The target is a cyanovirin-N domain-containing protein from Penicillium, and the sequence shown may be just one domain of it. The binder is a nanobody (VHH) of 115 residues.

Target sequence: MPFHKSAMNIRLKDKHILTAYCRRPTGDALYSELDLNRFIGAKKGKLTWSCENFSDCATDVTLRMDGPNHEPLLQARLDDGEGNICSDELNLSSCIKNEDGHLRYMQCF

Starting nanobody: QVQLVESGGALVQPGGSLRLSCAASGFSISVGSWRWYRQAPGKEREWVAGMLVRINSTSYEDSVKGRFTISRDDARNTVYLQMNSLKPEDTAVYYCNVLKGNQYWGQGTQVTVSS

Computed backbone of the complex, before any changes:
């Protein structure tokens, strides 16, 4: 179910584009890109699903997978709109799936 | 290469007005979070005003609210800070700043409010 369990070379391009080679049920893998700015934004200094253009408020954007479950964590420092910069992170596998070799945003509600 | 160049800083009397400009090159002002900061001698840099361009949202530090206005001119790729009813407490170097995946600063422009 989580895309990272069936994907390889999971990377972040240009600070907002998720890229990976995603395994199909047939056993081969397809290269796929998904622009996170289409469905991740920032509200009050927090990364927020069902929003957009998070990179417009962000600096120090990184993708990390070094946790115990190897989950793909998007990390950033975000402008809260009141002069503060707040750190936050978001597990990309909570709302992104590998659908037959393609990264897809799944509405998380 | 992104560059931000502030201009418009001057010596003015209390109650006067100034408009600061932040000319951007290598970066479009139609996106990102654009901010003005100021730093008085011996003090830490403090946030003054901000604009999240894509949603046209503006915000201001309490002491400047109603007196200062952040705006932009997309054709000139320039962000402005209109400063009215200036007080001696507004004396500082003013800096332009932008976030979009990275953070960039200008070199600053001096504003002095004195009789």
């Amino acid at each position: 179910m989580p895309f990272h369990k069936s994907a390889m070379n999971i990377r972040l391009k240009d600070k907002h584009i998720l890229t990976a080679y995603c395994r199909r049920p047939t056993g081969d893998a397809l290269y796929s890109e998904l622009d996170l700015n289409r469905f991740i934004g920032a509200k009050k200094g927090k990364l927020t699903w069902s929003c957009e253009n998070f990179s417009d408020c962000a600096t120090d954007v990184t993708l990390r997978m070094d946790g115990p479950n190897h989950e793909p964590l998007l990390q950033a420092r975000l402008d809260d709109g009141e002069g503060n910069i707040c750190s936050d992170e978001l597990n990309l596998s909570s709302c992104i799936k590998n659908e037959d070799g393609h990264l897809r945003y799944m509405q998380c509600f | 290469q992104v560059q931000l160049v502030e201009s418009g800083g001057a010596l003015v009397q209390p109650g006067g007005s100034l408009r600061l400009s932040c000319a951007a090159s290598g970066f479009s002002i139609s996106v990102g979070s654009w901010r003005w900061y100021r730093q008085a001698p011996g003090k830490e840099r403090e946030w003054v005003a901000g604009m999240l361009v894509r949603i046209n949202s503006t915000s201001y530090e309490d002491s400047v609210k109603g007196r200062f206005t952040i705006s932009r001119d997309d054709a000139r790729n320039t962000v402005y800070l209109q400063m009215n009813s200036l007080k001696p407490e507004d004396t500082a170097v003013y800096y332009c700043n932008v976030l979009k995946g990275n953070q960039y600063w200008g070199q600053g422009t001096q504003v002095t409010v004195s009789s």

The site centers on the target's short helix S55 to C57, the loop residues beside it, and the stretch from D79 to G83, with K15 nearby. It is rich in acidic side chains. Numbering is sequential along each chain, without an antibody scheme, and replacements are always in the binder. All structures and outcomes here are computed, by evaluating predicted interfaces, and none is measured.

## Trial 1: positions 59 and 101

S59P+G101E is predicted to destabilize the complex greatly. In the starting design, binder S59 hydrogen-bonds to the backbone of target G81, while binder G101 makes backbone hydrogen bonds with target S55 and A58. The variant cannot be placed with confidence. Proline has no hydrogen-bond donor, and glutamate brings negative charge toward an acidic surface, so either could be responsible.

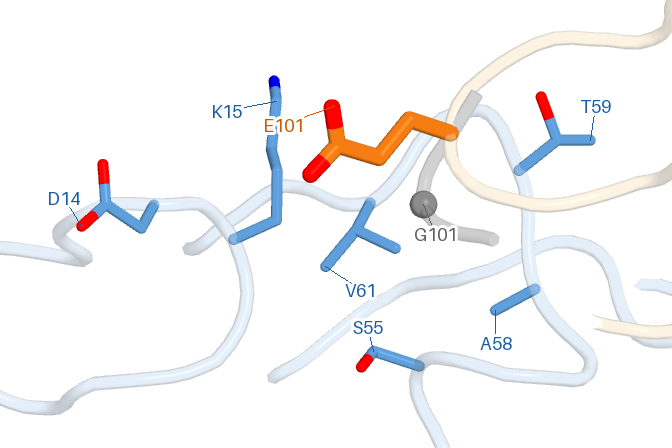
G101E near target K15, S55 and A58, with the old side chain in gray, the new one in orange and target residues in blue. These views use one predicted model apiece and draw its polar contacts as dashes; the text counts only contacts that most of the models share.

## Trial 2: positions 54 and 99

The calculation strongly disfavors R54D+L99G. Binder R54, in CDR2, lies against target N53 and forms a salt bridge with D56. Binder L99, in CDR3, rests on target C57, T59 and D79. No reliable pose emerges, plausibly because aspartate turns an attraction into a repulsion while glycine removes the packing side chain.

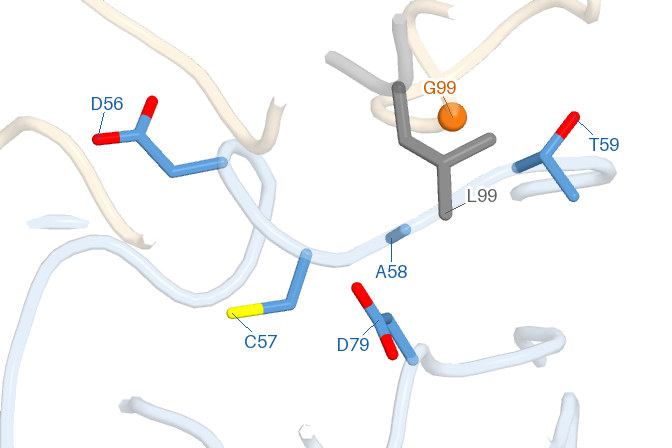
L99G overlaid on the earlier design's pose, near target C57, T59 and D79.

## Trial 3: positions 54 and 102

R54L+N102F is also heavily disfavored. Leucine cannot reproduce the salt bridge from binder R54 to target D56. Binder N102 only grazes target K15, A58 and T59, so it has little contact to lose, although phenylalanine adds considerable bulk. With the pose uncertain, the charge loss is only the likelier explanation.

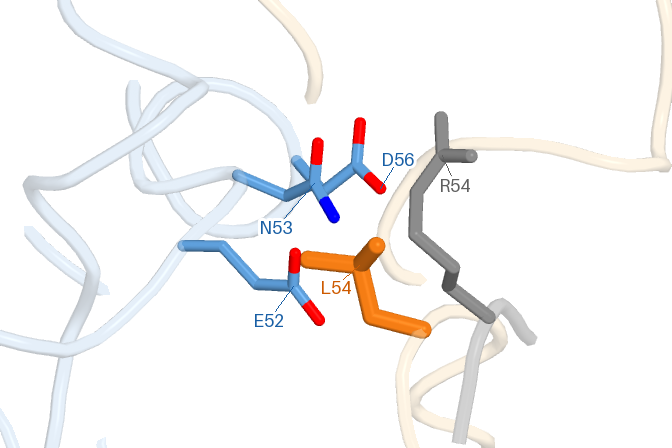
R54L overlaid on the earlier design's pose, near target N53 and D56.

## Trial 4: positions 52 and 100

L52F+K100L is predicted to stabilize the complex and becomes the running best. Binder L52 touches target D56 and C57, whereas F52 spans C57, D79 and G81. Binder L100 still contacts target D56 but gives up lysine's salt bridge to it and hydrogen bond to S55. Binder R54 gains packing against target D56. The broad aromatic ring may outweigh the lost polar bonds, though neither replacement is tested alone.

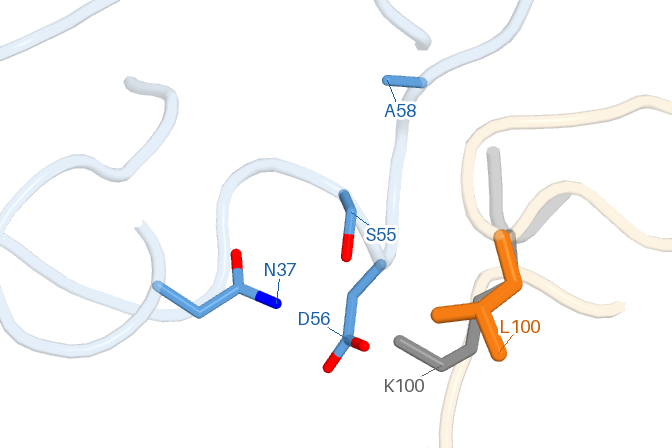
K100L beside target S55, D56 and A58.

## Trial 5: positions 33 and 52

A large destabilization is predicted for S33L+F52D. Binder S33, in CDR1, links two parts of the site, bonding backbone to backbone with target D56 and hydrogen-bonding to D79. Leucine lacks its hydroxyl, and aspartate at binder position 52 puts a negative charge where the ring meets target D79. Either could explain why the variant finds no dependable placement.

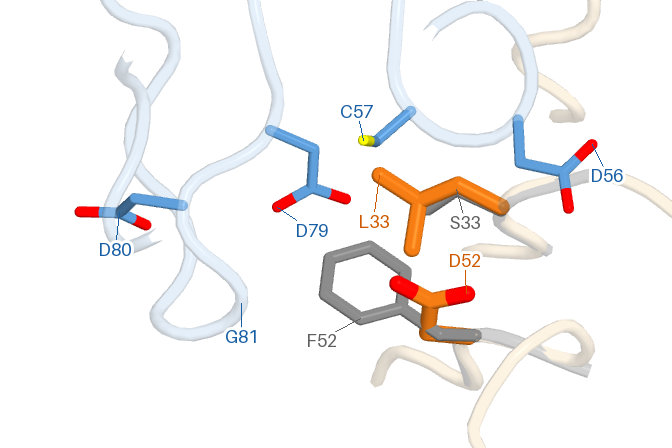
S33L+F52D overlaid on the earlier design's pose, near target D56, C57 and D79.

## Trial 6: positions 31 and 99

V31T+L99Q is strongly disfavored by the calculation. Binder V31 merely brushes target D56, while binder L99 now sits against target C57, A58 and T59. The new pose is unresolved. Threonine is close to valine in shape, so suspicion falls more on glutamine, whose polar amide may suit this small, partly nonpolar patch poorly.

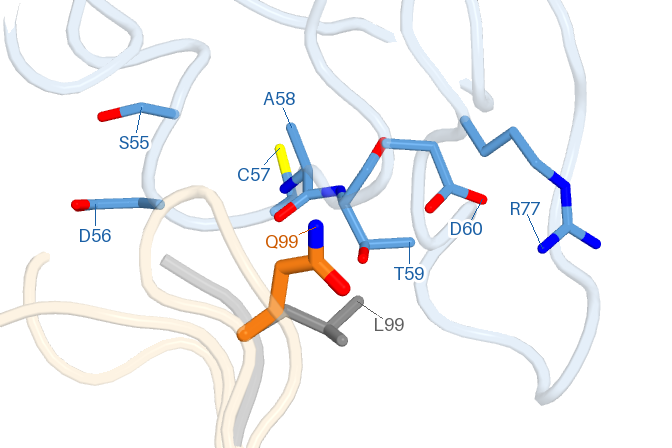
L99Q overlaid on the earlier design's pose, near target C57, A58 and T59.

## Trial 7: positions 33 and 54

With S33T+R54N, the complex is predicted to be far less stable. Threonine keeps a hydroxyl like that of binder S33, but its extra methyl group may crowd the approach to target D56 and D79. Asparagine has neither the reach nor the charge that binder R54 offers target D56. The calculation settles on no trustworthy pose, so both remain possible causes.

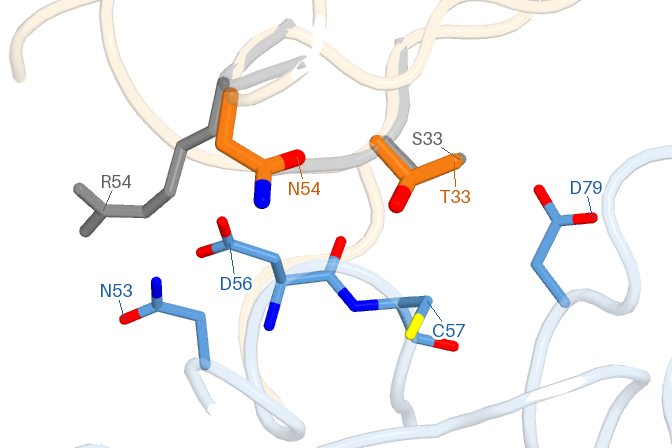
S33T+R54N overlaid on the earlier design's pose, near target N53, D56 and D79.

## Trial 8: positions 35 and 101

The calculation disfavors R35Y+G101R by a wide margin, and the variant's placement is uncertain. Tyrosine cannot replace the salt bridge between binder R35 and target D79. Arginine at binder position 101 brings a long, charged side chain close to target K15 and might disturb the backbone bonds to S55 and A58. Positive charge probably helps only where it meets a suitable partner.

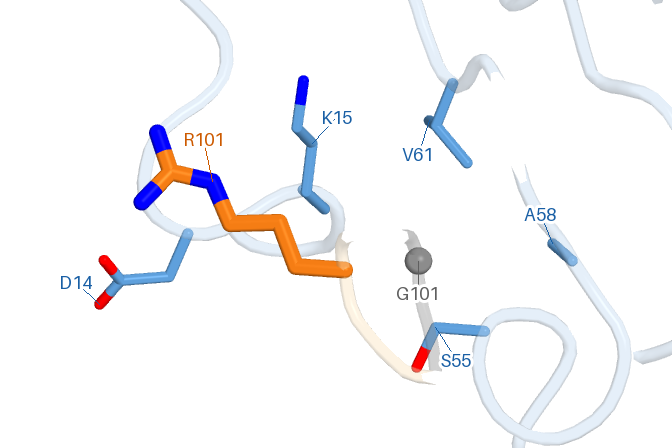
G101R overlaid on the earlier design's pose, near target K15, S55 and A58.

## Trial 9: positions 33 and 102

S33R+N102Q is predicted to destabilize the complex severely. Arginine might seem a natural partner for target D56 and D79, but binder S33 is close enough to bond with the target's backbone, and there may be no room. Glutamine lengthens binder N102, which rests against target K15. No credible pose is available to test either idea.

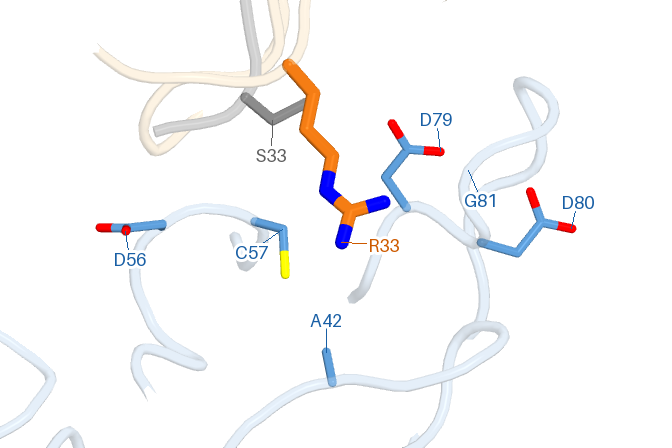
S33R near target D56, C57 and D79.

## Trial 10: positions 100 and 103

L100K+Q103E is favored by the calculation, and both replacements enter the running best. The restored binder K100 touches target S55 and D56, hydrogen-bonding to the first and forming a salt bridge with the second. Binder E103 keeps the backbone hydrogen bond that Q103 makes to target T59. The contacts point toward lysine, suggesting that trial 4 gains despite its leucine, although glutamate may also contribute.

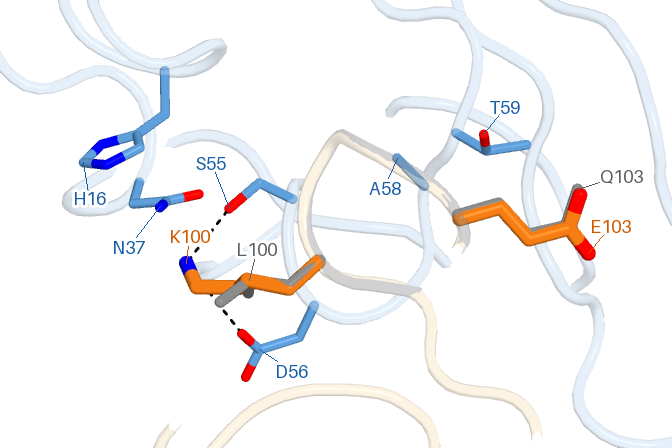
L100K+Q103E near target S55, D56 and T59.

## Trial 11: positions 99 and 101

Predicted to stabilize the complex, L99I+G101L becomes the running best. Binder I99 covers target C57, A58 and T59 just as leucine does. Binder L101 preserves glycine's backbone bonds to target S55 and A58 and adds side-chain packing against K15, S55 and V61. Binder N102 gains a hydrogen bond to target K15, while binder K100 loses packing on target D56 but keeps the salt bridge. Filling the space beside target V61 is a plausible source of the pair's gain.

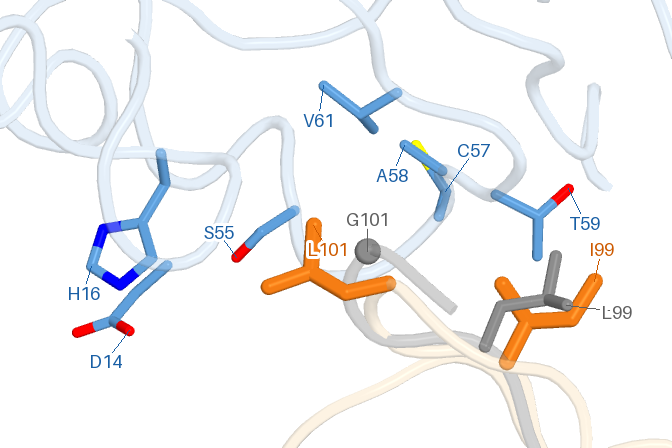
L99I+G101L among target S55, C57, A58, T59 and V61.

## Trial 12: positions 54 and 102

R54G+N102K is sharply disfavored. Binder G54 has no lasting target contact, forfeiting both the packing on target N53 and the salt bridge with D56. Binder K102 loses asparagine's hydrogen bond to target K15, perhaps through charge repulsion, and only skims A58 and T59. The backbone bond from binder G32 to target D56 also disappears, so the damage seems to spread beyond the replaced residues.

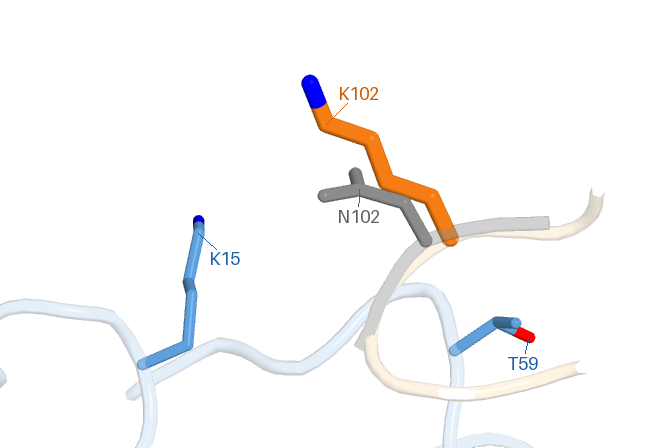
N102K near target K15 and T59.

## Trial 13: positions 35 and 102

The prediction for R35S+N102Q is a large destabilization, with no convincing pose. Serine is too short and lacks the charge to replace binder R35 opposite target D79. Glutamine keeps the amide of binder N102, but its extra length may misalign the hydrogen bond to target K15.

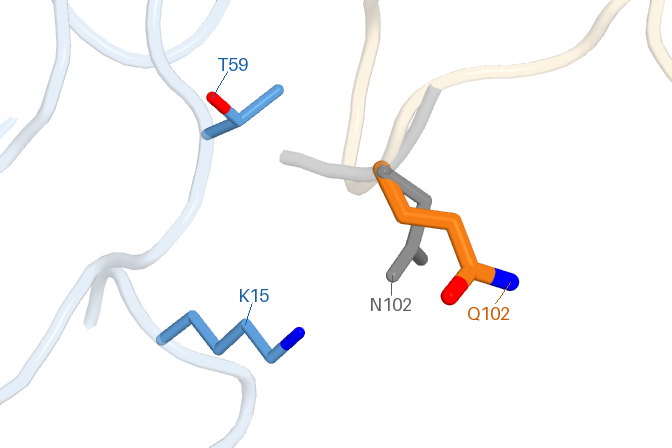
N102Q overlaid on the earlier design's pose, near target K15 and T59.

## Trial 14: positions 52 and 101

F52I+L101G is predicted to destabilize the complex greatly. Binder F52 now covers target C57, D79, D80 and G81, whereas I52 reaches only C57. Binder G101 keeps the backbone bonds but sheds leucine's packing on target K15, S55 and V61. Binder G32 and N102 lose their hydrogen bonds to the target, and new packing of binder R54 and K100 on target D56 apparently cannot compensate. Surface coverage seems to matter alongside backbone pairing.

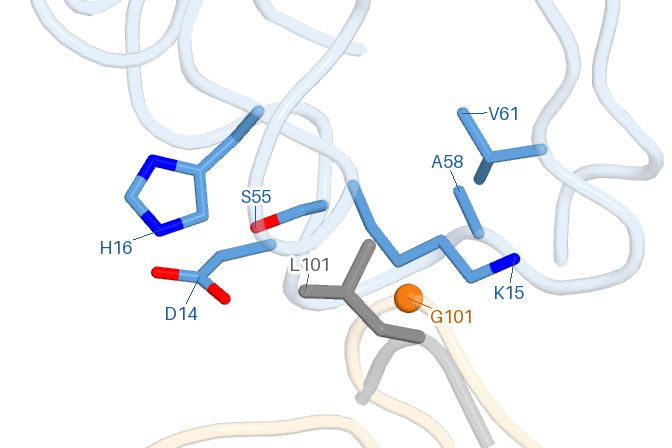
L101G near target K15, S55 and V61.

## Trial 15: positions 54 and 101

The calculation heavily disfavors R54Y+L101H and cannot position the variant reliably. Tyrosine removes the charge that binder R54 presents to target D56. Histidine puts a flat, polar ring where binder L101 fits against target K15, S55 and V61. Either mismatch could account for the result.

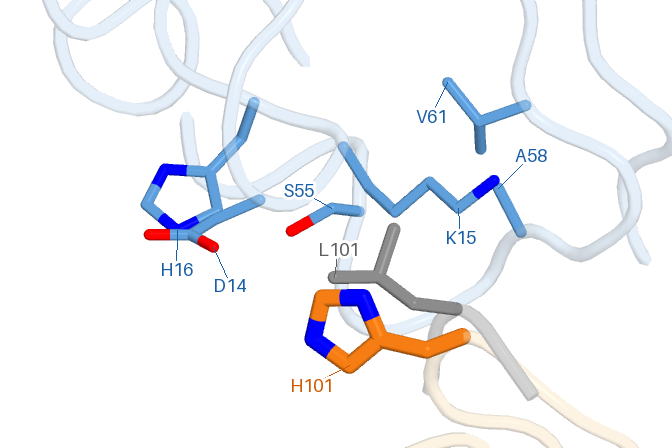
L101H near target K15, S55 and V61.

## Trial 16: positions 32 and 101

G32E+L101I is predicted to leave the complex much less stable, and its pose is in doubt. Binder G32 bonds through its backbone to target D56, so glutamate adds both bulk and like charge there. Isoleucine is as hydrophobic as binder L101 but branches nearer the backbone, which could strain the pairing with target S55 and A58.

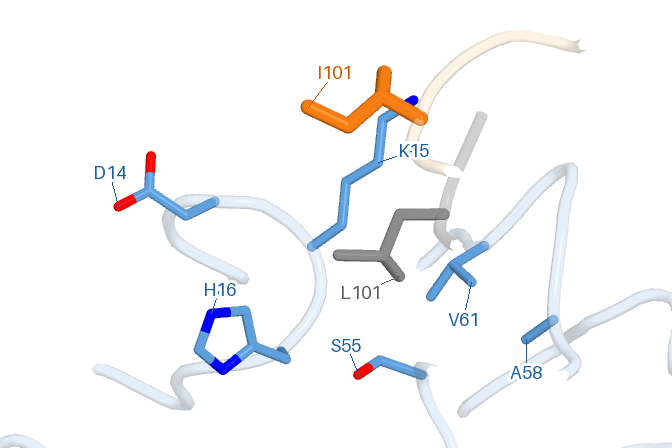
L101I overlaid on the earlier design's pose, near target S55, A58 and V61.

## Trial 17: positions 54 and 100

R54K+K100G is disfavored, though less severely. Binder K54 keeps a positive charge yet loses the salt bridge, making only glancing contact with target N53 and D56. Binder G100 gives up its own salt bridge to target D56 and hydrogen bond to S55, and binder I99 loses contact with target T59. Arginine's reach and broad guanidinium group may matter as well as its charge.

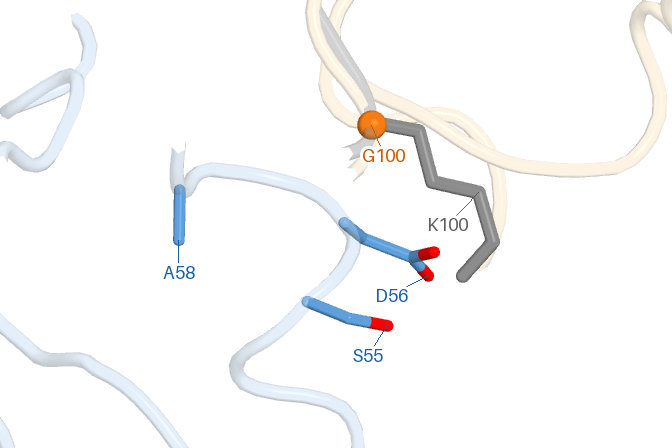
K100G beside target S55, D56 and A58.

## What the target wants

The best design overall comes from trial 11 and carries L52F+L99I+G101L+Q103E, with binder K100 restored. It has a confidently modelled interface and is predicted to stabilize the complex greatly relative to the start.

Final nanobody: QVQLVESGGALVQPGGSLRLSCAASGFSISVGSWRWYRQAPGKEREWVAGMFVRINSTSYEDSVKGRFTISRDDARNTVYLQMNSLKPEDTAVYYCNVIKLNEYWGQGTQVTVSS

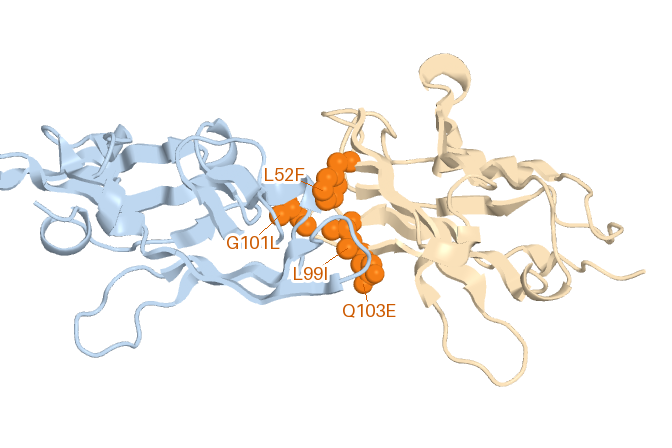
The whole final complex, with the target in pale blue, the binder in pale orange and side chains that differ from the start as orange spheres.

Because every trial pairs two replacements, the preferences at single positions are inferences. The predictions favor well-placed positive charges: binder R54 and K100 at target D56, and binder R35 at target D79. They favor small residues at binder G32 and S33, where the backbone approaches target D56.

Around these, they favor close packing: an aromatic ring at binder 52 across target C57 and D79 to G81, a branched hydrophobic residue at binder 99 over target C57 to T59, and leucine at binder 101 beside target V61, with its backbone paired to target S55 and A58. Binder N102 and S59 add hydrogen bonds to target K15 and G81, respectively, and framework W47 rests on target E82 and G83.

The predictions argue against replacing either arginine, enlarging binder positions 32 and 33, placing acidic side chains opposite the target's aspartates, or putting polar groups at binder 99 and 101.